Researcher: The target is the copper chaperone PCu(A)C from Hyphomicrobiales: MRNFIRILAASAALVYSSTAFAHEFSVGDIVINHPWTRATSPAAKVGGGYFEAVNNGTVDDRLVGASSPAASRVEIHKMEMADGIMKMRPVPDGMAIAGGDKIELAPGGYHLMLIDLTEPIREGDMVPVTLQFEMAGSVEVELVAGALGQAQSDHQGGSALSHDGED

The starting design is a 69-residue minibinder: QEYVEISLENLEFVLEESSEEIKELLADYPFKIEVIGKNRFILRVGGRTFRVTVKVDKDYTLEMKIEEL

In silico complex, binder last:
Amino acid sequence: MRNFIRILAASAALVYSSTAFAHEFSVGDIVINHPWTRATSPAAKVGGGYFEAVNNGTVDDRLVGASSPAASRVEIHKMEMADGIMKMRPVPDGMAIAGGDKIELAPGGYHLMLIDLTEPIREGDMVPVTLQFEMAGSVEVELVAGALGQAQSDHQGGSALSHDGED
Amino acid sequence: QEYVEISLENLEFVLEESSEEIKELLADYPFKIEVIGKNRFILRVGGRTFRVTVKVDKDYTLEMKIEEL
Repeated sequence: MRNFIRILAASAALVYSSTAFAHEFSVGDIVINHPWTRATSPAAKVGGGYFEAVNNGTVDDRLVGASSPAASRVEIHKMEMADGIMKMRPVPDGMAIAGGDKIELAPGGYHLMLIDLTEPIREGDMVPVTLQFEMAGSVEVELVAGALGQAQSDHQGGSALSHDGED
Repeated sequence: QEYVEISLENLEFVLEESSEEIKELLADYPFKIEVIGKNRFILRVGGRTFRVTVKVDKDYTLEMKIEEL
């Protein structure tokens, strides 16, 4: 007579804590990812806008403009560095997005310039911007405002608990 | 005129976009901008001093040079 000992395996349910991020927007075949801005100084009249736009379709498109109730106007600009001189210029013709391609607006490259802000942008603000695509049409997105200087800063200061406290 | 004057508000934005180091300084400290000529400035922030020279074309193409003093 064989006695079967049944071992109750307590499966620890892995509680996956995920914060839902509702920062993805779409219009036609265009998907806008990670729209963000920086908080501004209290006297600031200009803000930036950054995102990725992916054309999941086969039809070529173009980002031709933007607008926001937070500013008098929004322009597309390009920044580049050459020979220790930084150049920034308007891009009045916008940015082409071929079918299957993407564009990126990021610091040091292309960006939105929110000109004549109605008020400074503060950390945690959701700044509405309407993006205008030649083929797909218009879409309203929200730029998520990070801390002044935090968009790239990865903020290693969270390790302020260095153990010896002597550095 | 062949050059356009930059406003102080536009200068602040361009400074933040141009240098991660200056962006971090402006985030962490109060600053002062002194005008020393047409499109020529002294930026004082975080105990550091920079000379900023700007050139703005009629097309509004901006060129900027930043030199720490």

Where do they meet?

Modeller: Mostly on the target's strands. The binder's first helix lies over target Val46, Gly47, Gly48, Tyr50 and Met113, near Arg38, while its fourth strand pairs with the backbone of target Met86 and Met88. Every structure and effect on binding here is a computed estimate, presumably reasonable but not measured.

Researcher: Taking the start as the parent, what does Glu17Ile in the first helix do?

Modeller: The mutant ranks lower. Glu17 forms a salt bridge with target Arg38, hydrogen-bonds to Tyr50 and touches Met79. Isoleucine's side chain can make neither polar interaction, and the binder has no reliable placement.

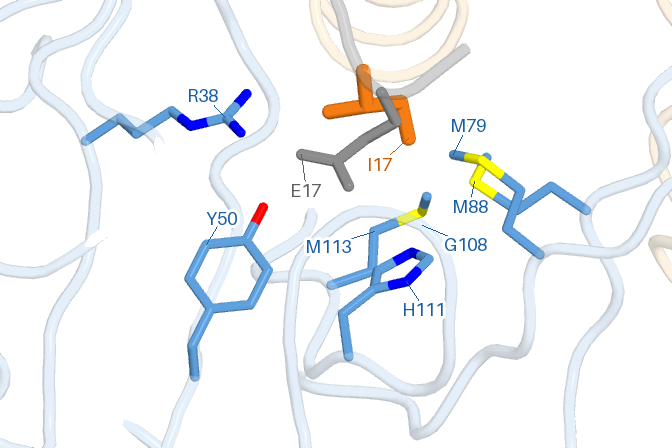
Glu17Ile, with the old side chain gray, the new one orange, and target residues including Arg38, Tyr50 and Met79 blue. These views use one predicted model apiece and draw its polar contacts as dashes; the text goes by what most predictions agree on, which may be fewer bonds.

Researcher: And Glu17Leu?

Modeller: It also comes out behind, with an uncertain pose. A differently branched hydrocarbon apparently cannot replace the carboxylate either.

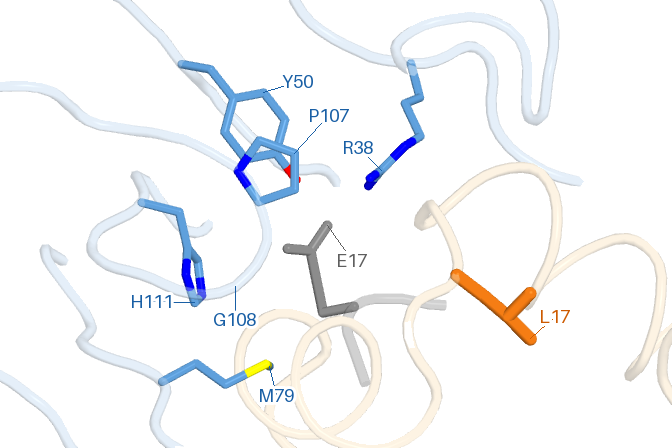
Glu17Leu overlaid on the parent's pose, near target Arg38 and Tyr50.

Researcher: What about Phe13Ile, one helical turn away?

Modeller: Predicted affinity decreases. Phe13 rests against target Val46, Gly47, Gly48, His111 and Met113, whereas the mutant cannot be placed confidently. The glycines probably leave a flat surface that suits a ring.

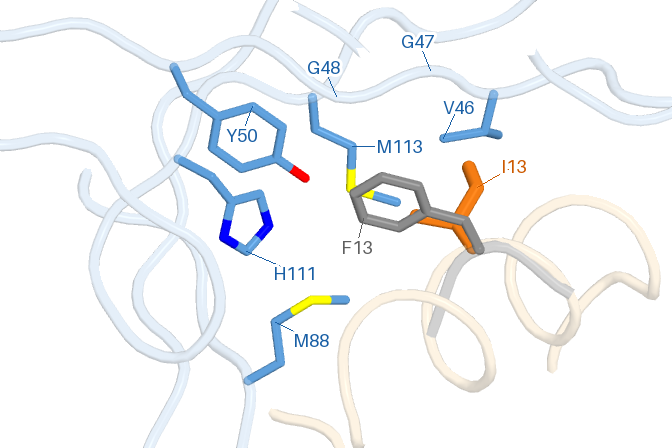
Phe13Ile on the parent's pose, with target Val46, Gly47 and Gly48.

Researcher: Phe13Tyr together with Glu17Lys?

Modeller: The pair ranks lower, and its pose is unclear. One swap adds a hydroxyl at a largely nonpolar patch, and the other reverses the charge facing target Arg38. Either could be responsible.

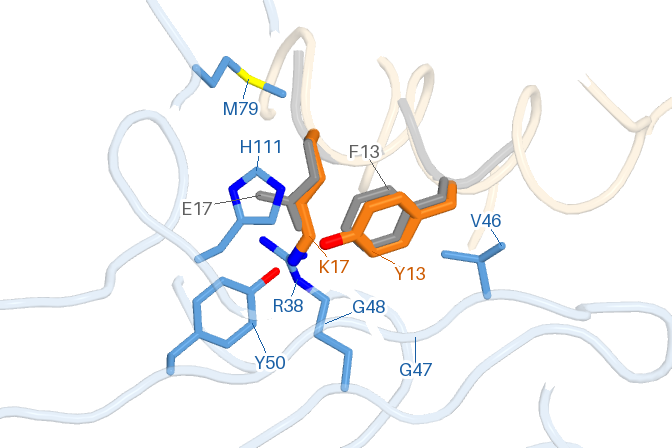
Phe13Tyr and Glu17Lys on the parent's pose, with target Arg38, Val46 and Tyr50.

Researcher: Ser18Val, in the loop after that helix?

Modeller: It is predicted to impair binding. Serine sits against target Met86, and with valine no dependable pose emerges. The loop may need something small or polar here.

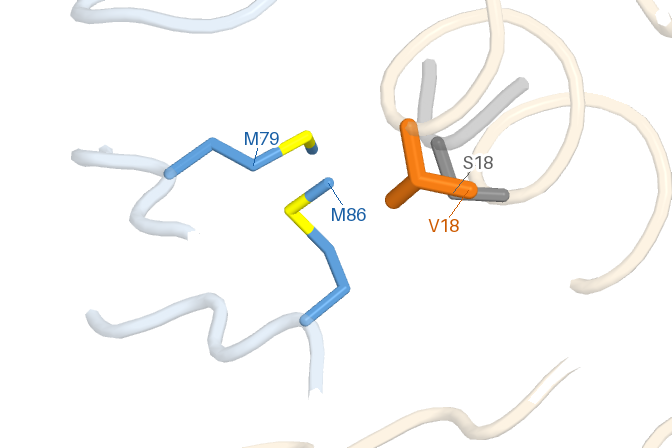
Ser18Val beside target Met79 and Met86.

Researcher: How does Met64Glu fare in the fourth strand?

Modeller: It comes out behind in the prediction. Met64 pairs backbones with target Met86 and also packs against it. The mutant's placement is uncertain, but a charge probably makes a poor neighbour for that methionine.

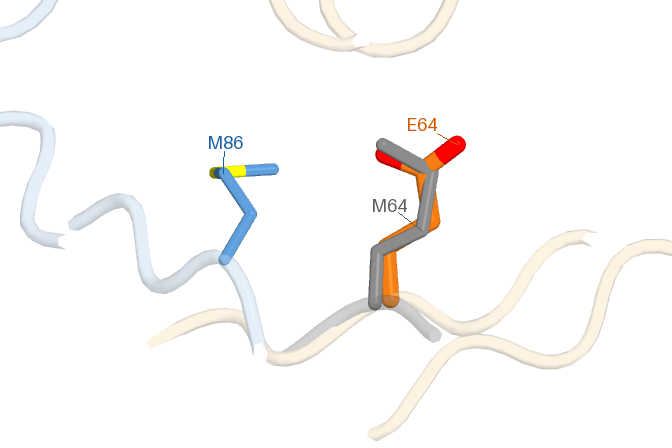
Met64Glu beside target Met86.

Researcher: Glu20Asp with Tyr60His?

Modeller: The ranking is about the same, so the parent stays. Position 20, in the second helix, has no lasting target contact either way. In the fourth strand, tyrosine and histidine both merely graze target Met88 and Pro90.

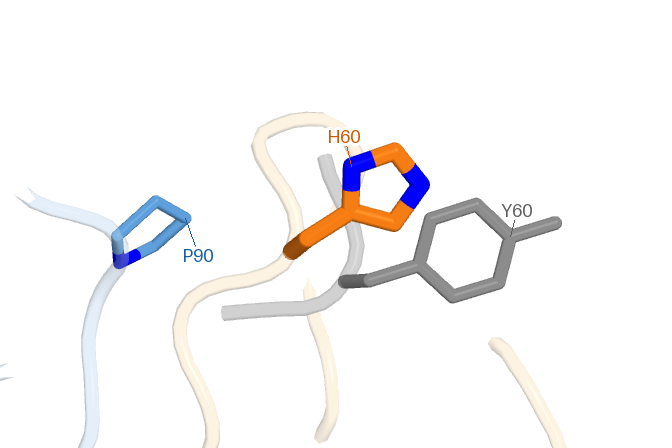
Tyr60His near target Pro90, with the parent laid onto the new pose.

Researcher: Lys23Arg, in the second helix?

Modeller: This ranks higher and becomes the parent. Both side chains lie against target Arg38 despite the like charge. As the pose shifts, arginine also reaches target Gly149 and Ala151, hydrogen-bonding to the Gly149 backbone. Its longer reach and extra hydrogen-bond donors plausibly explain the gain.

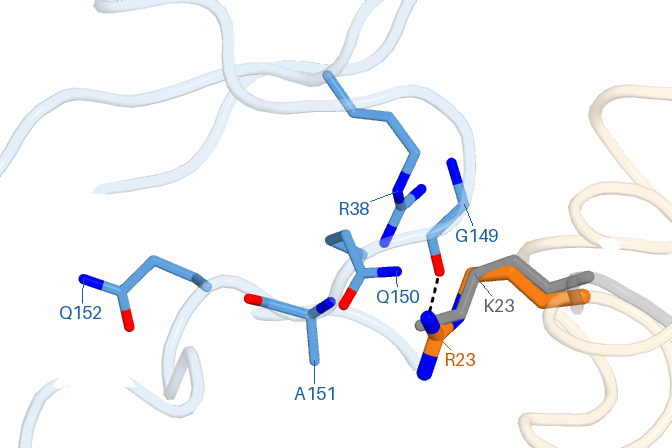
Lys23Arg with target Arg38, Gly149 and Ala151.

Researcher: What does Glu17Phe do on this parent?

Modeller: Predicted affinity decreases sharply, and the pose is unresolved. A phenyl ring cannot reproduce glutamate's polar bonds to target Arg38 and Tyr50.

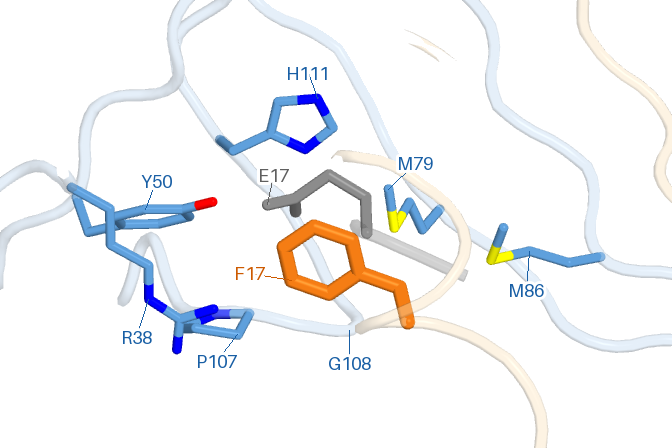
Glu17Phe near target Arg38, Tyr50 and Met79.

Researcher: Arg23Tyr plus Met64Glu?

Modeller: That mutant ranks far lower, with no trustworthy placement. It removes both the arginine bonded to target Gly149 and the methionine against Met86. Met64Glu was unfavorable alone, but the tyrosine's share is unknown.

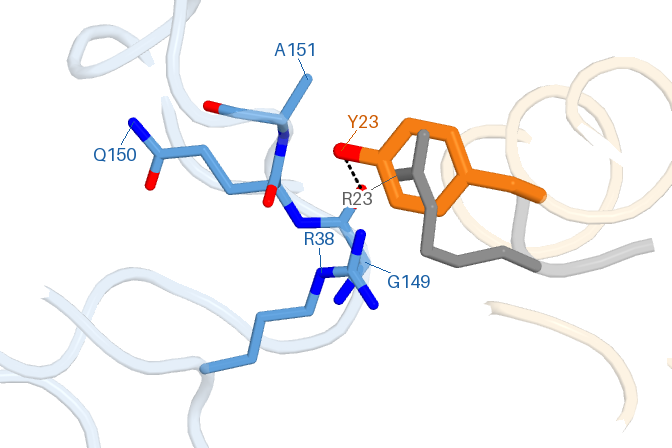
Arg23Tyr with target Arg38, Gly149 and Ala151.

Researcher: Glu9Leu, in the first helix?

Modeller: It comes out about level and is not kept. Either residue touches target Lys45. Binder Glu17 gains contact with target Met88, and binder Ala27 with target Leu148, to no evident benefit.

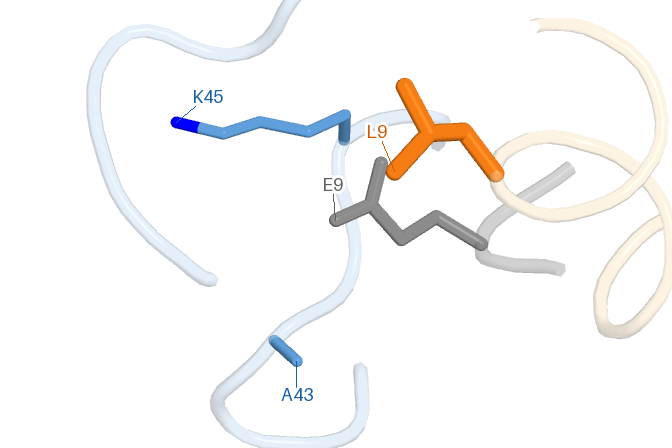
Glu9Leu beside target Ala43 and Lys45.

Researcher: Phe13Asp?

Modeller: It is predicted to impair binding severely, and the binder's position becomes doubtful. Aspartate probably covers little of the patch around target Val46 and Met113, and burying its charge would be costly.

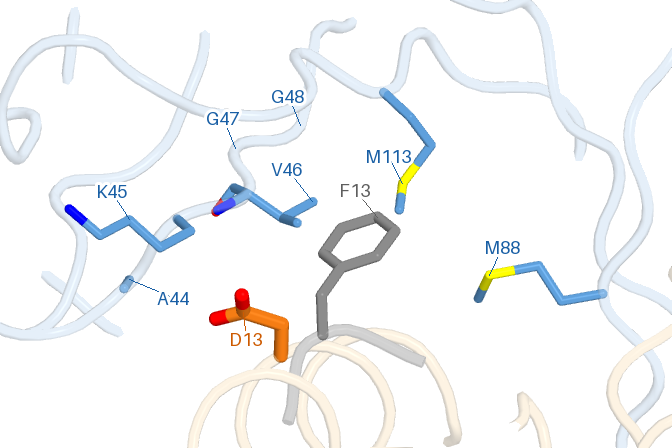
Phe13Asp with target Val46, Gly47, Gly48 and Met113.

Researcher: And Glu17Tyr?

Modeller: It falls far behind, without a settled pose. Tyrosine can hydrogen-bond, so the site by target Arg38 and Tyr50 seems to want glutamate's charge or shape as well.

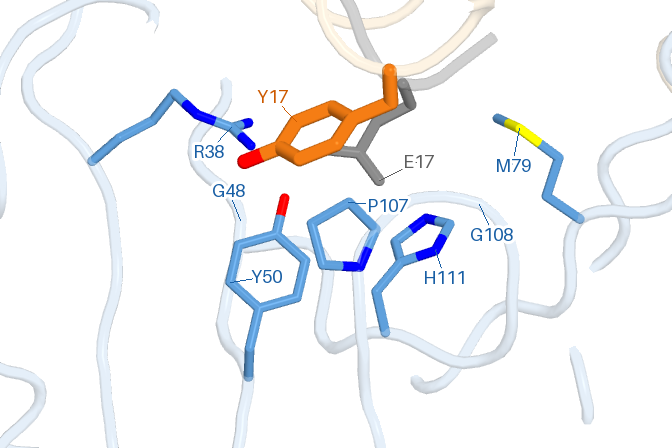
Glu17Tyr overlaid on the parent's pose, near target Arg38 and Tyr50.

Researcher: What about Ser18Arg?

Modeller: It ranks much lower. In this parent, serine nestles against target Met79 and Met86. The mutant's contacts are uncertain, but since valine also fell behind, limited room is a reasonable inference.

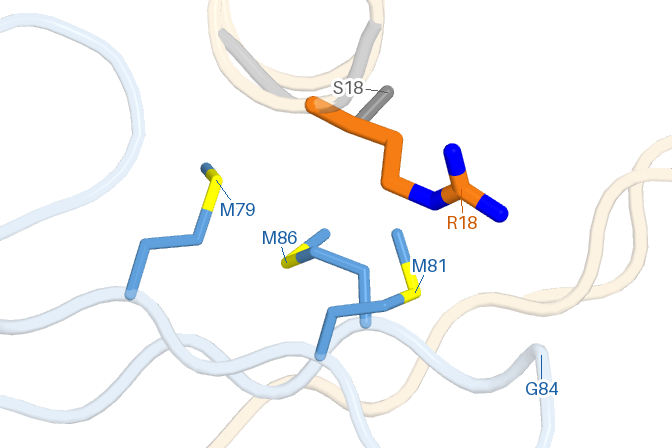
Ser18Arg on the parent's pose, with target Met79 and Met86.

Researcher: Glu63Asp, in the fourth strand?

Modeller: Predicted affinity increases greatly, making this the parent. Glutamate formed a salt bridge with target Lys87, whereas the shorter aspartate bridges to Arg89 and touches Ile85. The pose shifts: binder Asn10 meets target Val46, and binder Glu17 hydrogen-bonds to target His111. Meanwhile, binder Phe13 leaves His111, and binder Arg23 lets go of Gly149. The gain may therefore come from reseating the whole interface.

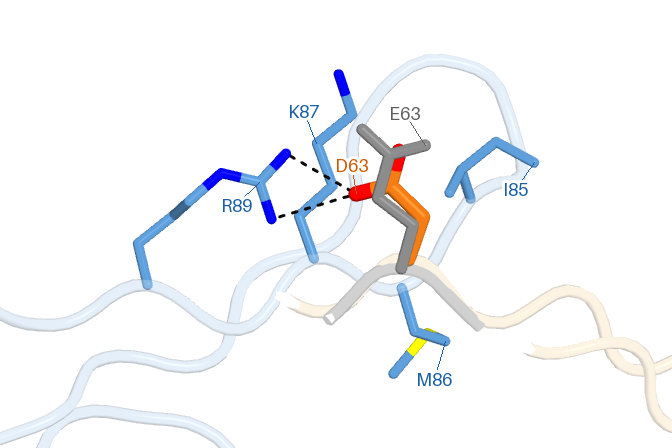
Glu63Asp with target Ile85, Lys87 and Arg89, the earlier binder laid onto the new pose.

Researcher: Asp28Lys, in the second helix?

Modeller: The prediction is essentially unchanged, and the parent stays. Neither residue holds a steady contact with the target, which probably explains why reversing the charge matters so little.

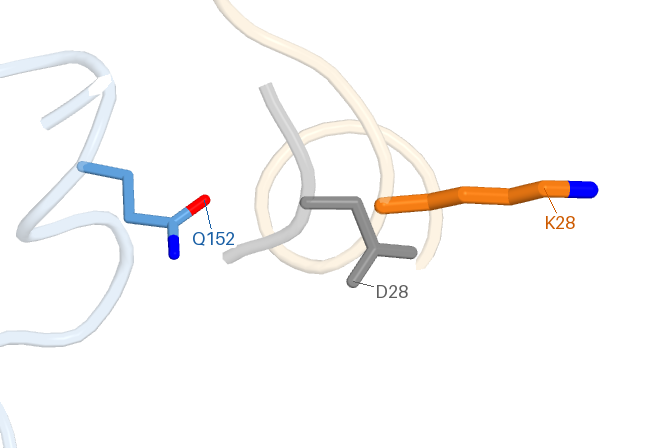
Asp28Lys with target Gln152.

Researcher: Glu16Arg combined with Tyr60Trp?

Modeller: They come out ahead, and both are carried forward. In the first helix, Glu16 only brushed target Arg38 and Gln150. Arginine lies against Arg38, despite their like charges, and hydrogen-bonds to the backbone of target Leu148. Binder Tyr60 by now contacts target Val46, Met88 and Met113, and the larger tryptophan adds Ile115. Either swap, or both, could supply the gain.

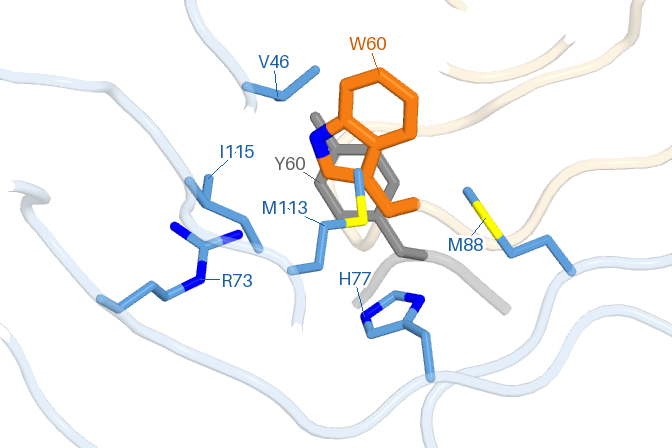
Tyr60Trp among target Val46, Met88, Met113 and Ile115.

Researcher: Asn10Gln, in the first helix?

Modeller: It ranks about the same and is not kept. Asparagine hydrogen-bonds to the backbone of target Lys45 and rests on Val46, while glutamine only skims Val46. The pose shifts, and binder Arg16 and Trp60 lose target Leu148 and Val46, respectively. These losses leave the level result unexplained.

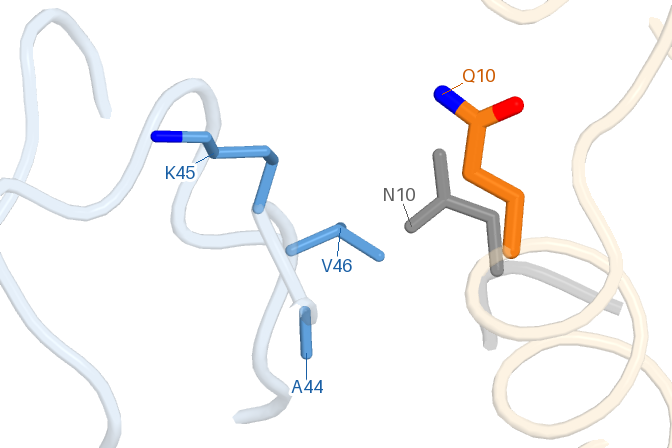
Asn10Gln near target Ala44, Lys45 and Val46.

Researcher: Which design ranks highest overall?

Modeller: The one carrying Glu16Arg, Lys23Arg, Tyr60Trp and Glu63Asp, which ranks far above the start and has a confidently predicted interface: QEYVEISLENLEFVLRESSEEIRELLADYPFKIEVIGKNRFILRVGGRTFRVTVKVDKDWTLDMKIEEL

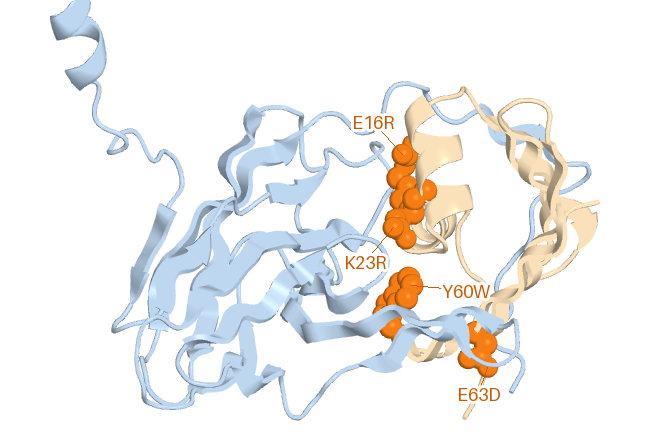
The final complex, with the target pale blue, the binder pale orange, and side chains that differ from the start as orange spheres.

Researcher: So what does this target want from a binder?

Modeller: In and just after the binder's first helix, the predictions favor Phe13 over the target's glycine patch, Glu17, and a small Ser18. Glu17 ends up hydrogen-bonded to target Tyr50, His111 and Gly108, so its value probably goes beyond the initial salt bridge with Arg38.

Along the binder's fourth strand, they favor backbone pairing through Leu62 and Met64, with methionine against target Met86, and the short acid Asp63 facing target Arg89. Arginine is preferred to lysine at binder position 23, although its partners finally become target Pro107 and Gly108. Binder Arg16, reaching a target backbone, and Trp60, covering a hydrophobic patch, are supported only as a pair.

The predictions argue against hydrophobic or aromatic residues at binder position 17, isoleucine or aspartate at 13, larger side chains at 18, and an acid at 64.